# Reshaping a minibinder against a bacterial PTS EIIB domain

The target is a bacterial PTS EIIB type-2 domain-containing protein, and the binder is a helical minibinder of 89 residues. All structures and binding effects here are computed from a prediction model's view of the interface, not measured.

Target sequence: MAKKRVLFVCATGIATSTVVEEKVCEYLREEGIDFDADQRNLGSVPSIADDFDLIVATTQIPFEVKEPVVSGLPFLTGFGAEEALQKIKTVLAD

Starting binder: SRRLRARVVRLTRQKYPPTRDNRKALLQIEILLDFAEENMLPGDYRDFLIESIDAVRRAPPGMSIAALFDRLLAIARRVRRRMARRAHQ

The predicted pose of the binder on its target:
């Protein structure tokens, strides 16, 4: 399986994306799924999105992207975190 | 709770006018409010909104909108923990 790349996106700053990344990374490592992560603000996404397999965003992405997008809010709030992790696992498995 | 949600948005925009940079953060706050409505029982959502109004009002001059968002997240997490405790009693 090729190594997957995940883009973490936040509108207001990097710190919120860091919390989401830490939680997602911890879960996926426990499942033996390897991936590379990057964090960017919303404004950078159009120029780099094609380099990634999945976007995890804590904000709305107001333009079309080809990659699957999963909300990061479950990981920040605790509501629905298991369901969100299953979606990520499914996308990263292919 | 529609009136309360509108009040959170209005008060936030008063403290953080919708400049180019603030528009994205204001949208992110609205996304959190919608997410909370989908995930909380109606009474819990009402409590979340009331606490959020209070947090916006108490935000000191010069506090970043990112810091306000973090405070709203903390409120959402407290509501979730209260809901979880009730479900296990």
């Amino acid at each position: 399986m090729a190594k997957k790349r995940v883009l973490f996106v936040c509108a207001t700053g990097i710190a919120t994306s860091t919390v989401v990344e830490e939680k997602v990374c911890e879960y996926l490592r426990e499942e033996g799924i390897d991936f590379d992560a990057d964090q960017r603000n919303l404004g950078s996404v159009p120029s780099i999105a094609d380099d990634f397999d999945l976007i995890v965003a804590t904000t709305q992405i107001p333009f079309e992207v080809k990659e699957p997008v999963v909300s990061g809010l479950p990981f920040l709030t605790g509501f629905g975190a298991e369901e969100a992790l299953q979606k990520i696992k499914t996308v990263l498995a292919d | 709770s529609r009136r309360l949600r509108a009040r959170v948005v209005r008060l936030t925009r008063q403290k953080y006018p919708p400049t180019r940079d603030n528009r994205k953060a204001l949208l992110q706050i609205e996304i959190l409010l919608d997410f909370a409505e989908e995930n909380m029982l109606p009474g819990d959502y009402r409590d979340f909104l009331i606490e959020s109004i209070d947090a916006v009002r108490r935000a000191p001059p010069g506090m970043s909108i990112a810091a306000l968002f973090d405070r709203l997240l903390a409120i959402a997490r407290r509501v979730r923990r209260r809901m979880a405790r009730r479900a296990h009693q």

The starting design meets the target mainly through helices 2 and 4. On helix 2, Q28 hydrogen-bonds to target T58, I31 rests against target T59 and Q60, and F35 lies on a largely hydrophobic loop patch formed by target L73, P74, T77 and F79.

On helix 4, the binder's own L73 touches target L76, while R77 hydrogen-bonds to that residue's backbone. Binder N39, M40, R80 and M83 gather around target F79. This design is our first lead, and each variant is made from the current lead and compared with it.

## F35->I/L73->F

What happens when one binder position loses a ring and another gains one? F35 covers target L73, P74, T77 and F79, and binder L73 touches target L76.

Result: The design ranks far lower, and the model cannot place it reliably. Isoleucine may cover the patch poorly, or the new ring may crowd the loop, but the pair does not separate these effects.

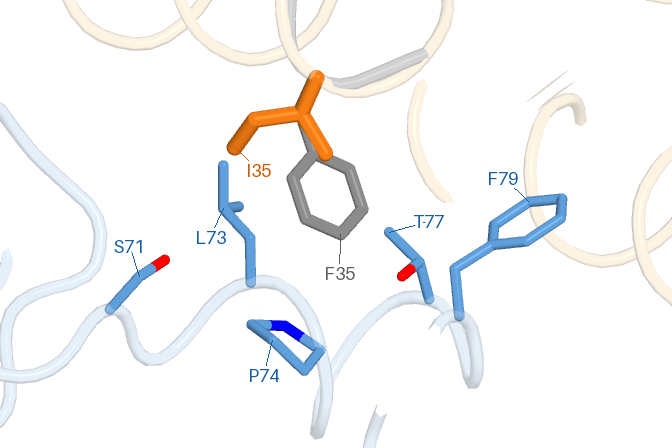
F35->I overlaid on the earlier pose, with the old side chain gray, the new one orange, and target L73, P74, T77 and F79 blue. Here and below, any dashes link polar atoms that lie close in one sampled model; a bond that most other predictions lack is treated as absent in the text.

## E30->K/R80->F

How does a charge reversal combine with a new aromatic side chain? Binder E30 has no consistent target contact, while R80 lies against target G78 and F79.

Result: The modelled interaction gets stronger, and both substitutions enter the current lead. K30 still has no regular partner. F80 meets target T77 and F79, and binder L73 gains target T77, although M40 and M83 lose target F79. A ring plausibly suits this nonpolar surface better than arginine, but K30 may also contribute.

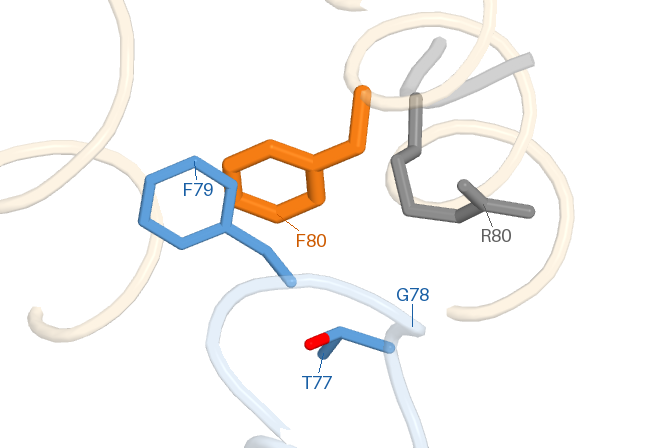
R80->F beside target T77, G78 and F79.

## F35->T

Can a small, polar threonine stand in for binder F35, which spans target L73, P74, T77 and F79?

Result: The modelled interaction gets much weaker, leaving no dependable binding arrangement. This substitution stands alone, so the loss belongs to position 35. The patch probably needs a broad hydrophobic face that threonine cannot supply.

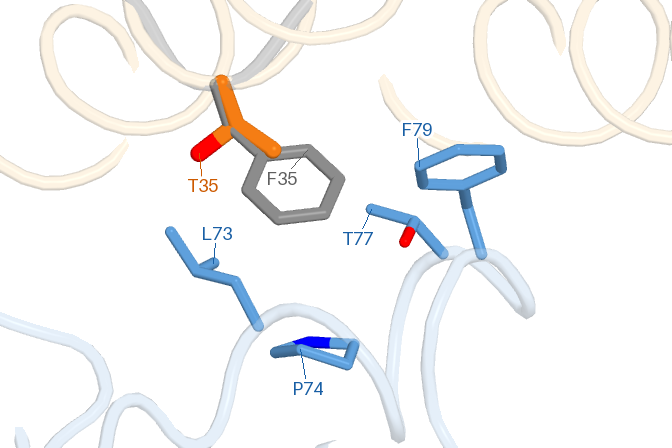
F35->T overlaid on the earlier pose, with target L73, P74, T77 and F79.

## K24->F

Binder K24, on helix 2, only grazes target A11 and T12. What does phenylalanine do there?

Result: The ranking is about the same, and the current lead keeps K24. F24 reaches target A11 and L42, and binder R77 adds packing against target L76. These extra contacts bring no clear predicted benefit.

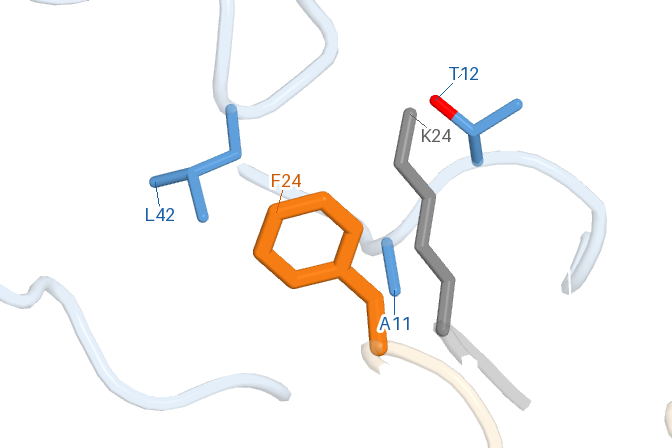
K24->F near target A11, T12 and L42.

## I31->K/F80->Q

What if two hydrophobic binder residues turn polar? I31 touches target T59, Q60 and L73, and F80 touches target T77 and F79.

Result: This design falls far below the current lead, with no trustworthy placement. Lysine may force a long, charged side chain into a tight space, while glutamine gives up the aromatic contact. Either could account for the drop.

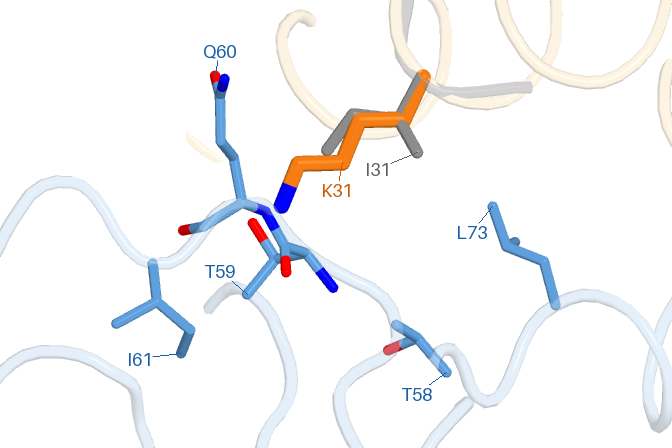
I31->K overlaid on the earlier pose, with target T59, Q60 and L73.

## R77->L

Binder R77 hydrogen-bonds to the backbone of target L76 and leans on target T77. How does leucine fare in its place?

Result: It ranks far lower, and the complex becomes uncertain. Loops often expose backbone carbonyls that arginine can reach and donate hydrogen bonds to. Leucine is shorter and has no side-chain donor, so it likely removes an anchor.

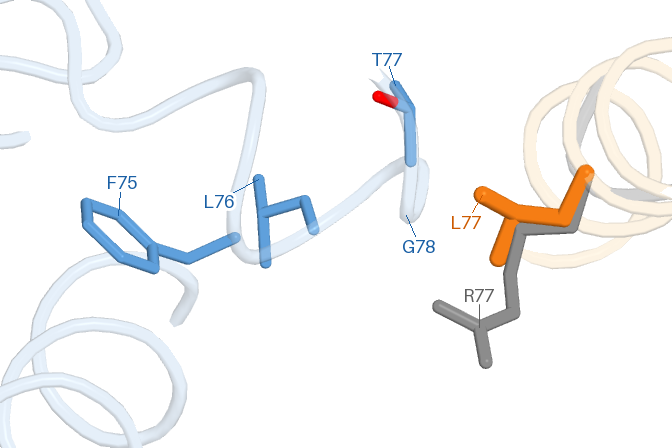
R77->L overlaid on the earlier pose, with target F75, L76, T77 and G78.

## K24->I/F35->W

What comes of a larger ring at binder position 35, paired with isoleucine at 24? F35 sits on target L73, P74, T77 and F79, while K24 brushes target A11 and T12.

Result: The modelled interaction is far weaker, and no convincing pose emerges. Since position 24 tolerates phenylalanine, suspicion falls on tryptophan, which may be too bulky here. K24->I is not tested alone, however.

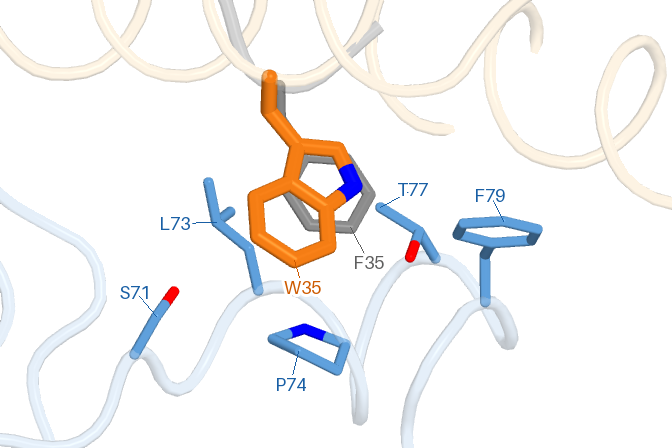
F35->W with target S71, L73, P74, T77 and F79.

## I31->T/R77->M

Binder I31 contacts target T59, Q60 and L73, and R77 holds the backbone of target L76 while touching T77. How do threonine and methionine compare?

Result: The design ranks lower. T31 keeps target T59 and hydrogen-bonds to the Q60 backbone, while M77 keeps target T77 but loses the bond to L76. Elsewhere, binder Q28 loses target I14 and its bond to the T58 backbone, and F35 loses target F79. The missing arginine is a plausible cause, given R77->L, though threonine's share is unknown.

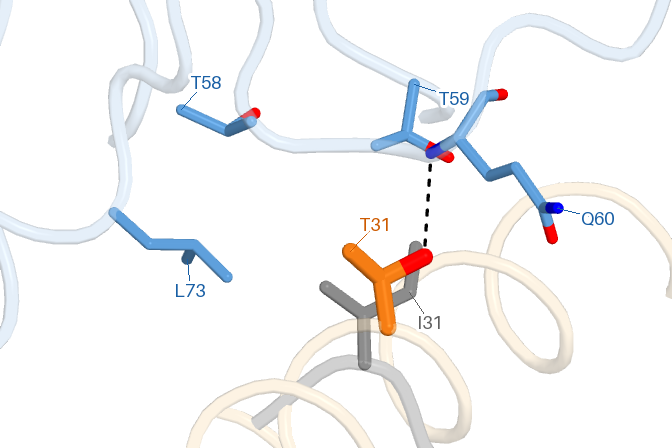
I31->T among target T58, T59, Q60 and L73.

## A66->H/F69->H

How does helix 4 respond to two histidines? Binder A66 lies just within reach of target G13, and F69 rests on target I14 and T16.

Result: The ranking drops sharply, and the binder's position is unresolved. H66 may crowd the target loop, and H69 may be too polar a partner for target I14.

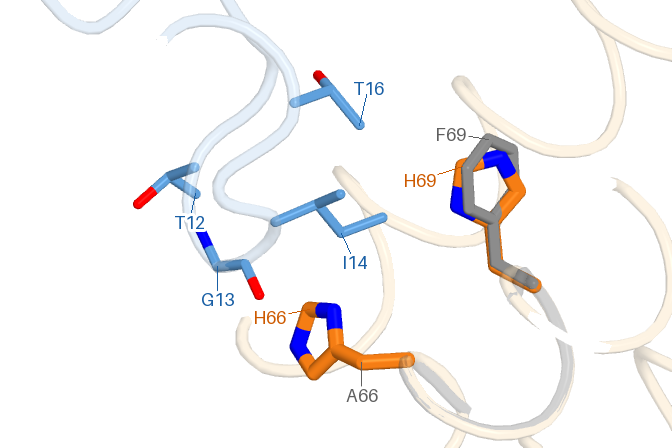
A66->H/F69->H overlaid on the earlier pose, with target T12, G13, I14 and T16.

## K24->R/R77->P

What follows from arginine at binder position 24 and proline at 77? K24 skims target A11 and T12, whereas R77 engages target T77 and the L76 backbone.

Result: The modelled interaction weakens greatly, with no reliable docking. Lysine to arginine is a mild change, so proline is the likelier cause. It cannot make arginine's hydrogen bond and tends to disrupt helices.

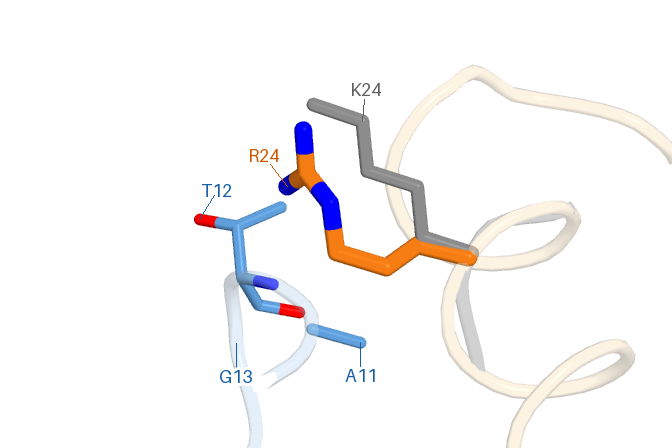
K24->R overlaid on the earlier pose, with target A11, T12 and G13.

## N39->M/L73->I

Binder N39 touches target F79, and binder L73 touches target L76 and T77. What is the effect of making the first more hydrophobic and moving the branch point of the second?

Result: This pair ranks lower. M39 still meets target F79, but I73 retains only target L76. Binder Q28 gains a hydrogen bond to target T58, while F35 loses target F79. Packing around the loop seems to loosen, and either substitution could be responsible.

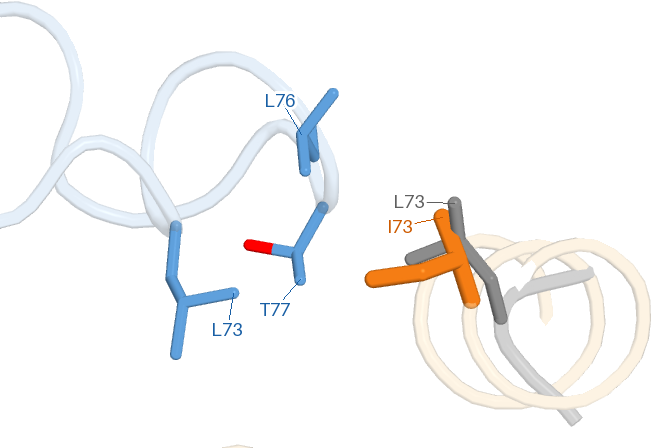
Binder L73->I facing target L73, L76 and T77.

## I31->A

What happens if binder I31, which lies against target T59, Q60 and L73, is trimmed to alanine?

Result: The design ranks far higher and becomes the current lead. A31 keeps target T59 and Q60 but no longer reaches target L73. Binder L27 now rests against target Q60, their backbones joined by a hydrogen bond, and A25 gains target T12. Binder Q28 and F69 both lose target I14, and Q28 loses its bond to the target T58 backbone.

The likely explanation is that a small side chain lets helix 2 settle closer to the target. Alanine also favors helix formation more than isoleucine or threonine does.

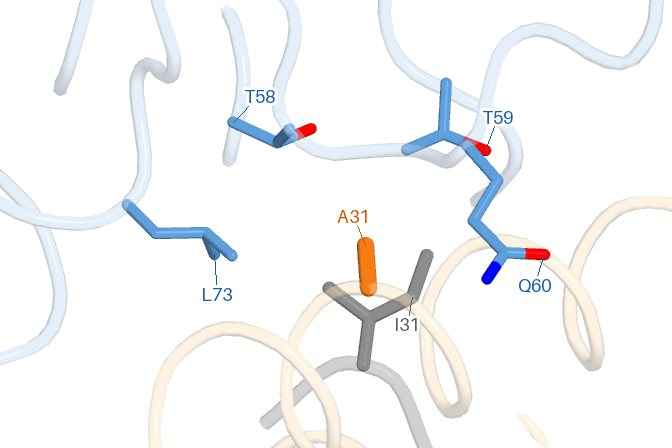
I31->A with target T58, T59, Q60 and L73.

## L32->A/F80->Q

How does a second alanine on helix 2 work alongside glutamine at position 80? Binder L32 makes only glancing contact with target L73 and T77, and F80 covers target T77 and F79.

Result: The modelled interaction gets much weaker, and the model finds no settled pose. Both designs containing F80->Q fare badly, but neither isolates it. Removing L32 could also disturb the binder's own packing.

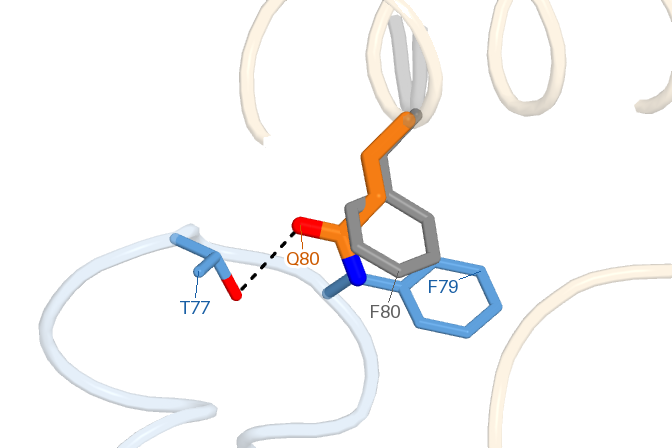
F80->Q beside target T77 and F79.

## F80->V

Binder F80 touches both target T77 and F79. What does a smaller hydrophobic residue do here?

Result: Valine ranks lower, so F80 stays. V80 reaches only target F79, and binder K30 loses a contact with target Q60 that it has in the current lead. Hydrophobicity alone appears insufficient, and the ring's reach probably matters too.

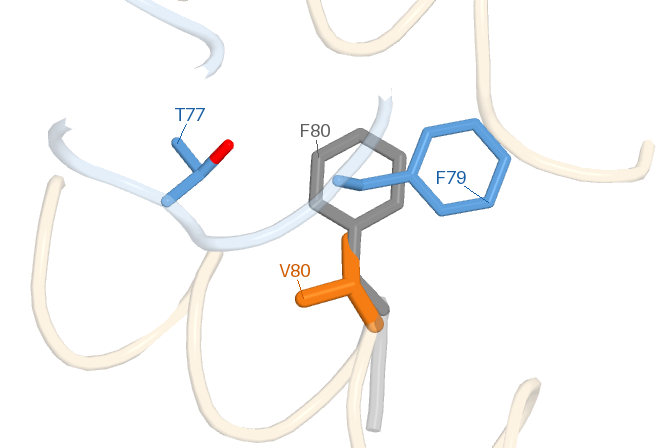
F80->V beside target T77 and F79.

## K24->F/F69->W

In the current lead, binder K24 contacts target A11 and F69 contacts target T16. What does added aromatic bulk do at these two sites?

Result: The modelled interaction gets stronger, and both substitutions are carried forward. F24 lies on target L42 and G43, while W69 spans target I14, T16 and L73. Binder D21 picks up target T12, A25 shifts from target T12 to I14, and Q28 regains target I14.

The earlier neutral result for K24->F suggests that tryptophan's wider surface helps. That comparison predates I31->A, though, so F24 may now contribute as well.

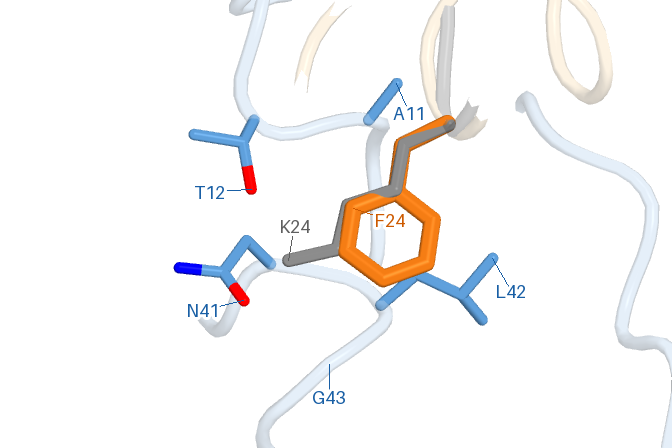
K24->F with target A11, T12, N41, L42 and G43.

## L27->E/Q28->K

How do opposite charges behave at neighboring binder positions? L27 touches target Q60 and P62 and shares a backbone hydrogen bond with Q60. Q28 sits among target A11, I14, T16, T58 and T59, hydrogen-bonding to each.

Result: The design ranks far lower and has no credible pose, so the current lead stands. Glutamine's amide both donates and accepts hydrogen bonds, whereas lysine's charged tip only donates, which probably breaks the network. Glutamate may also suit target P62 less well than leucine does.

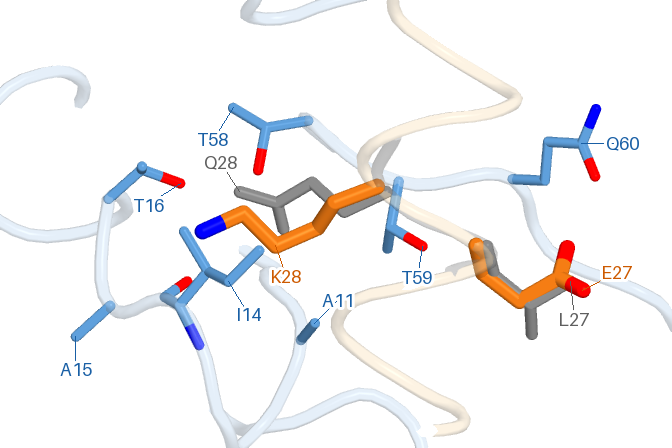
L27->E/Q28->K overlaid on the earlier pose, with target A11, I14, T16, T58, T59 and Q60.

## The final design

The best design carries K24->F/E30->K/I31->A/F69->W/R80->F. It ranks far higher than the start, and its interface is predicted with confidence.

Final binder: SRRLRARVVRLTRQKYPPTRDNRFALLQIKALLDFAEENMLPGDYRDFLIESIDAVRRAPPGMSIAALWDRLLAIARRVFRRMARRAHQ

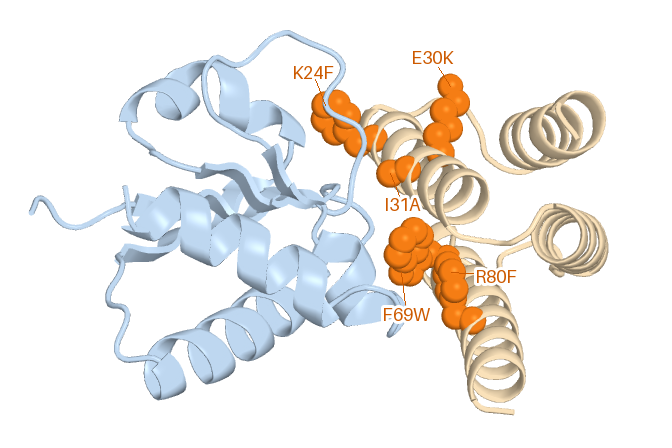
The final complex, with the target pale blue, the binder pale orange, and side chains that differ from the start as orange spheres.

## What this target wants from a binder

On binder helix 2, the predictions favor a close fit: glutamine at 28 to hydrogen-bond between the target's loops, a small alanine at 31, and the backbone of L27 paired with target Q60. Binder K30 and D34 also contact that glutamine.

Along the target loop from L73 to F79, they favor phenylalanine at binder positions 35 and 80, leucine at 73, and arginine at 77 to hold the target backbone. Tryptophan at 69, over target I14 and T16, is favored together with phenylalanine at 24, near target L42.

The clearest predicted costs come from shrinking F35 or F80 and from replacing R77 with a nonpolar residue. With less certainty, the paired substitutions argue against charges at binder positions 27, 28 and 31, histidines at 66 and 69, and tryptophan at 35.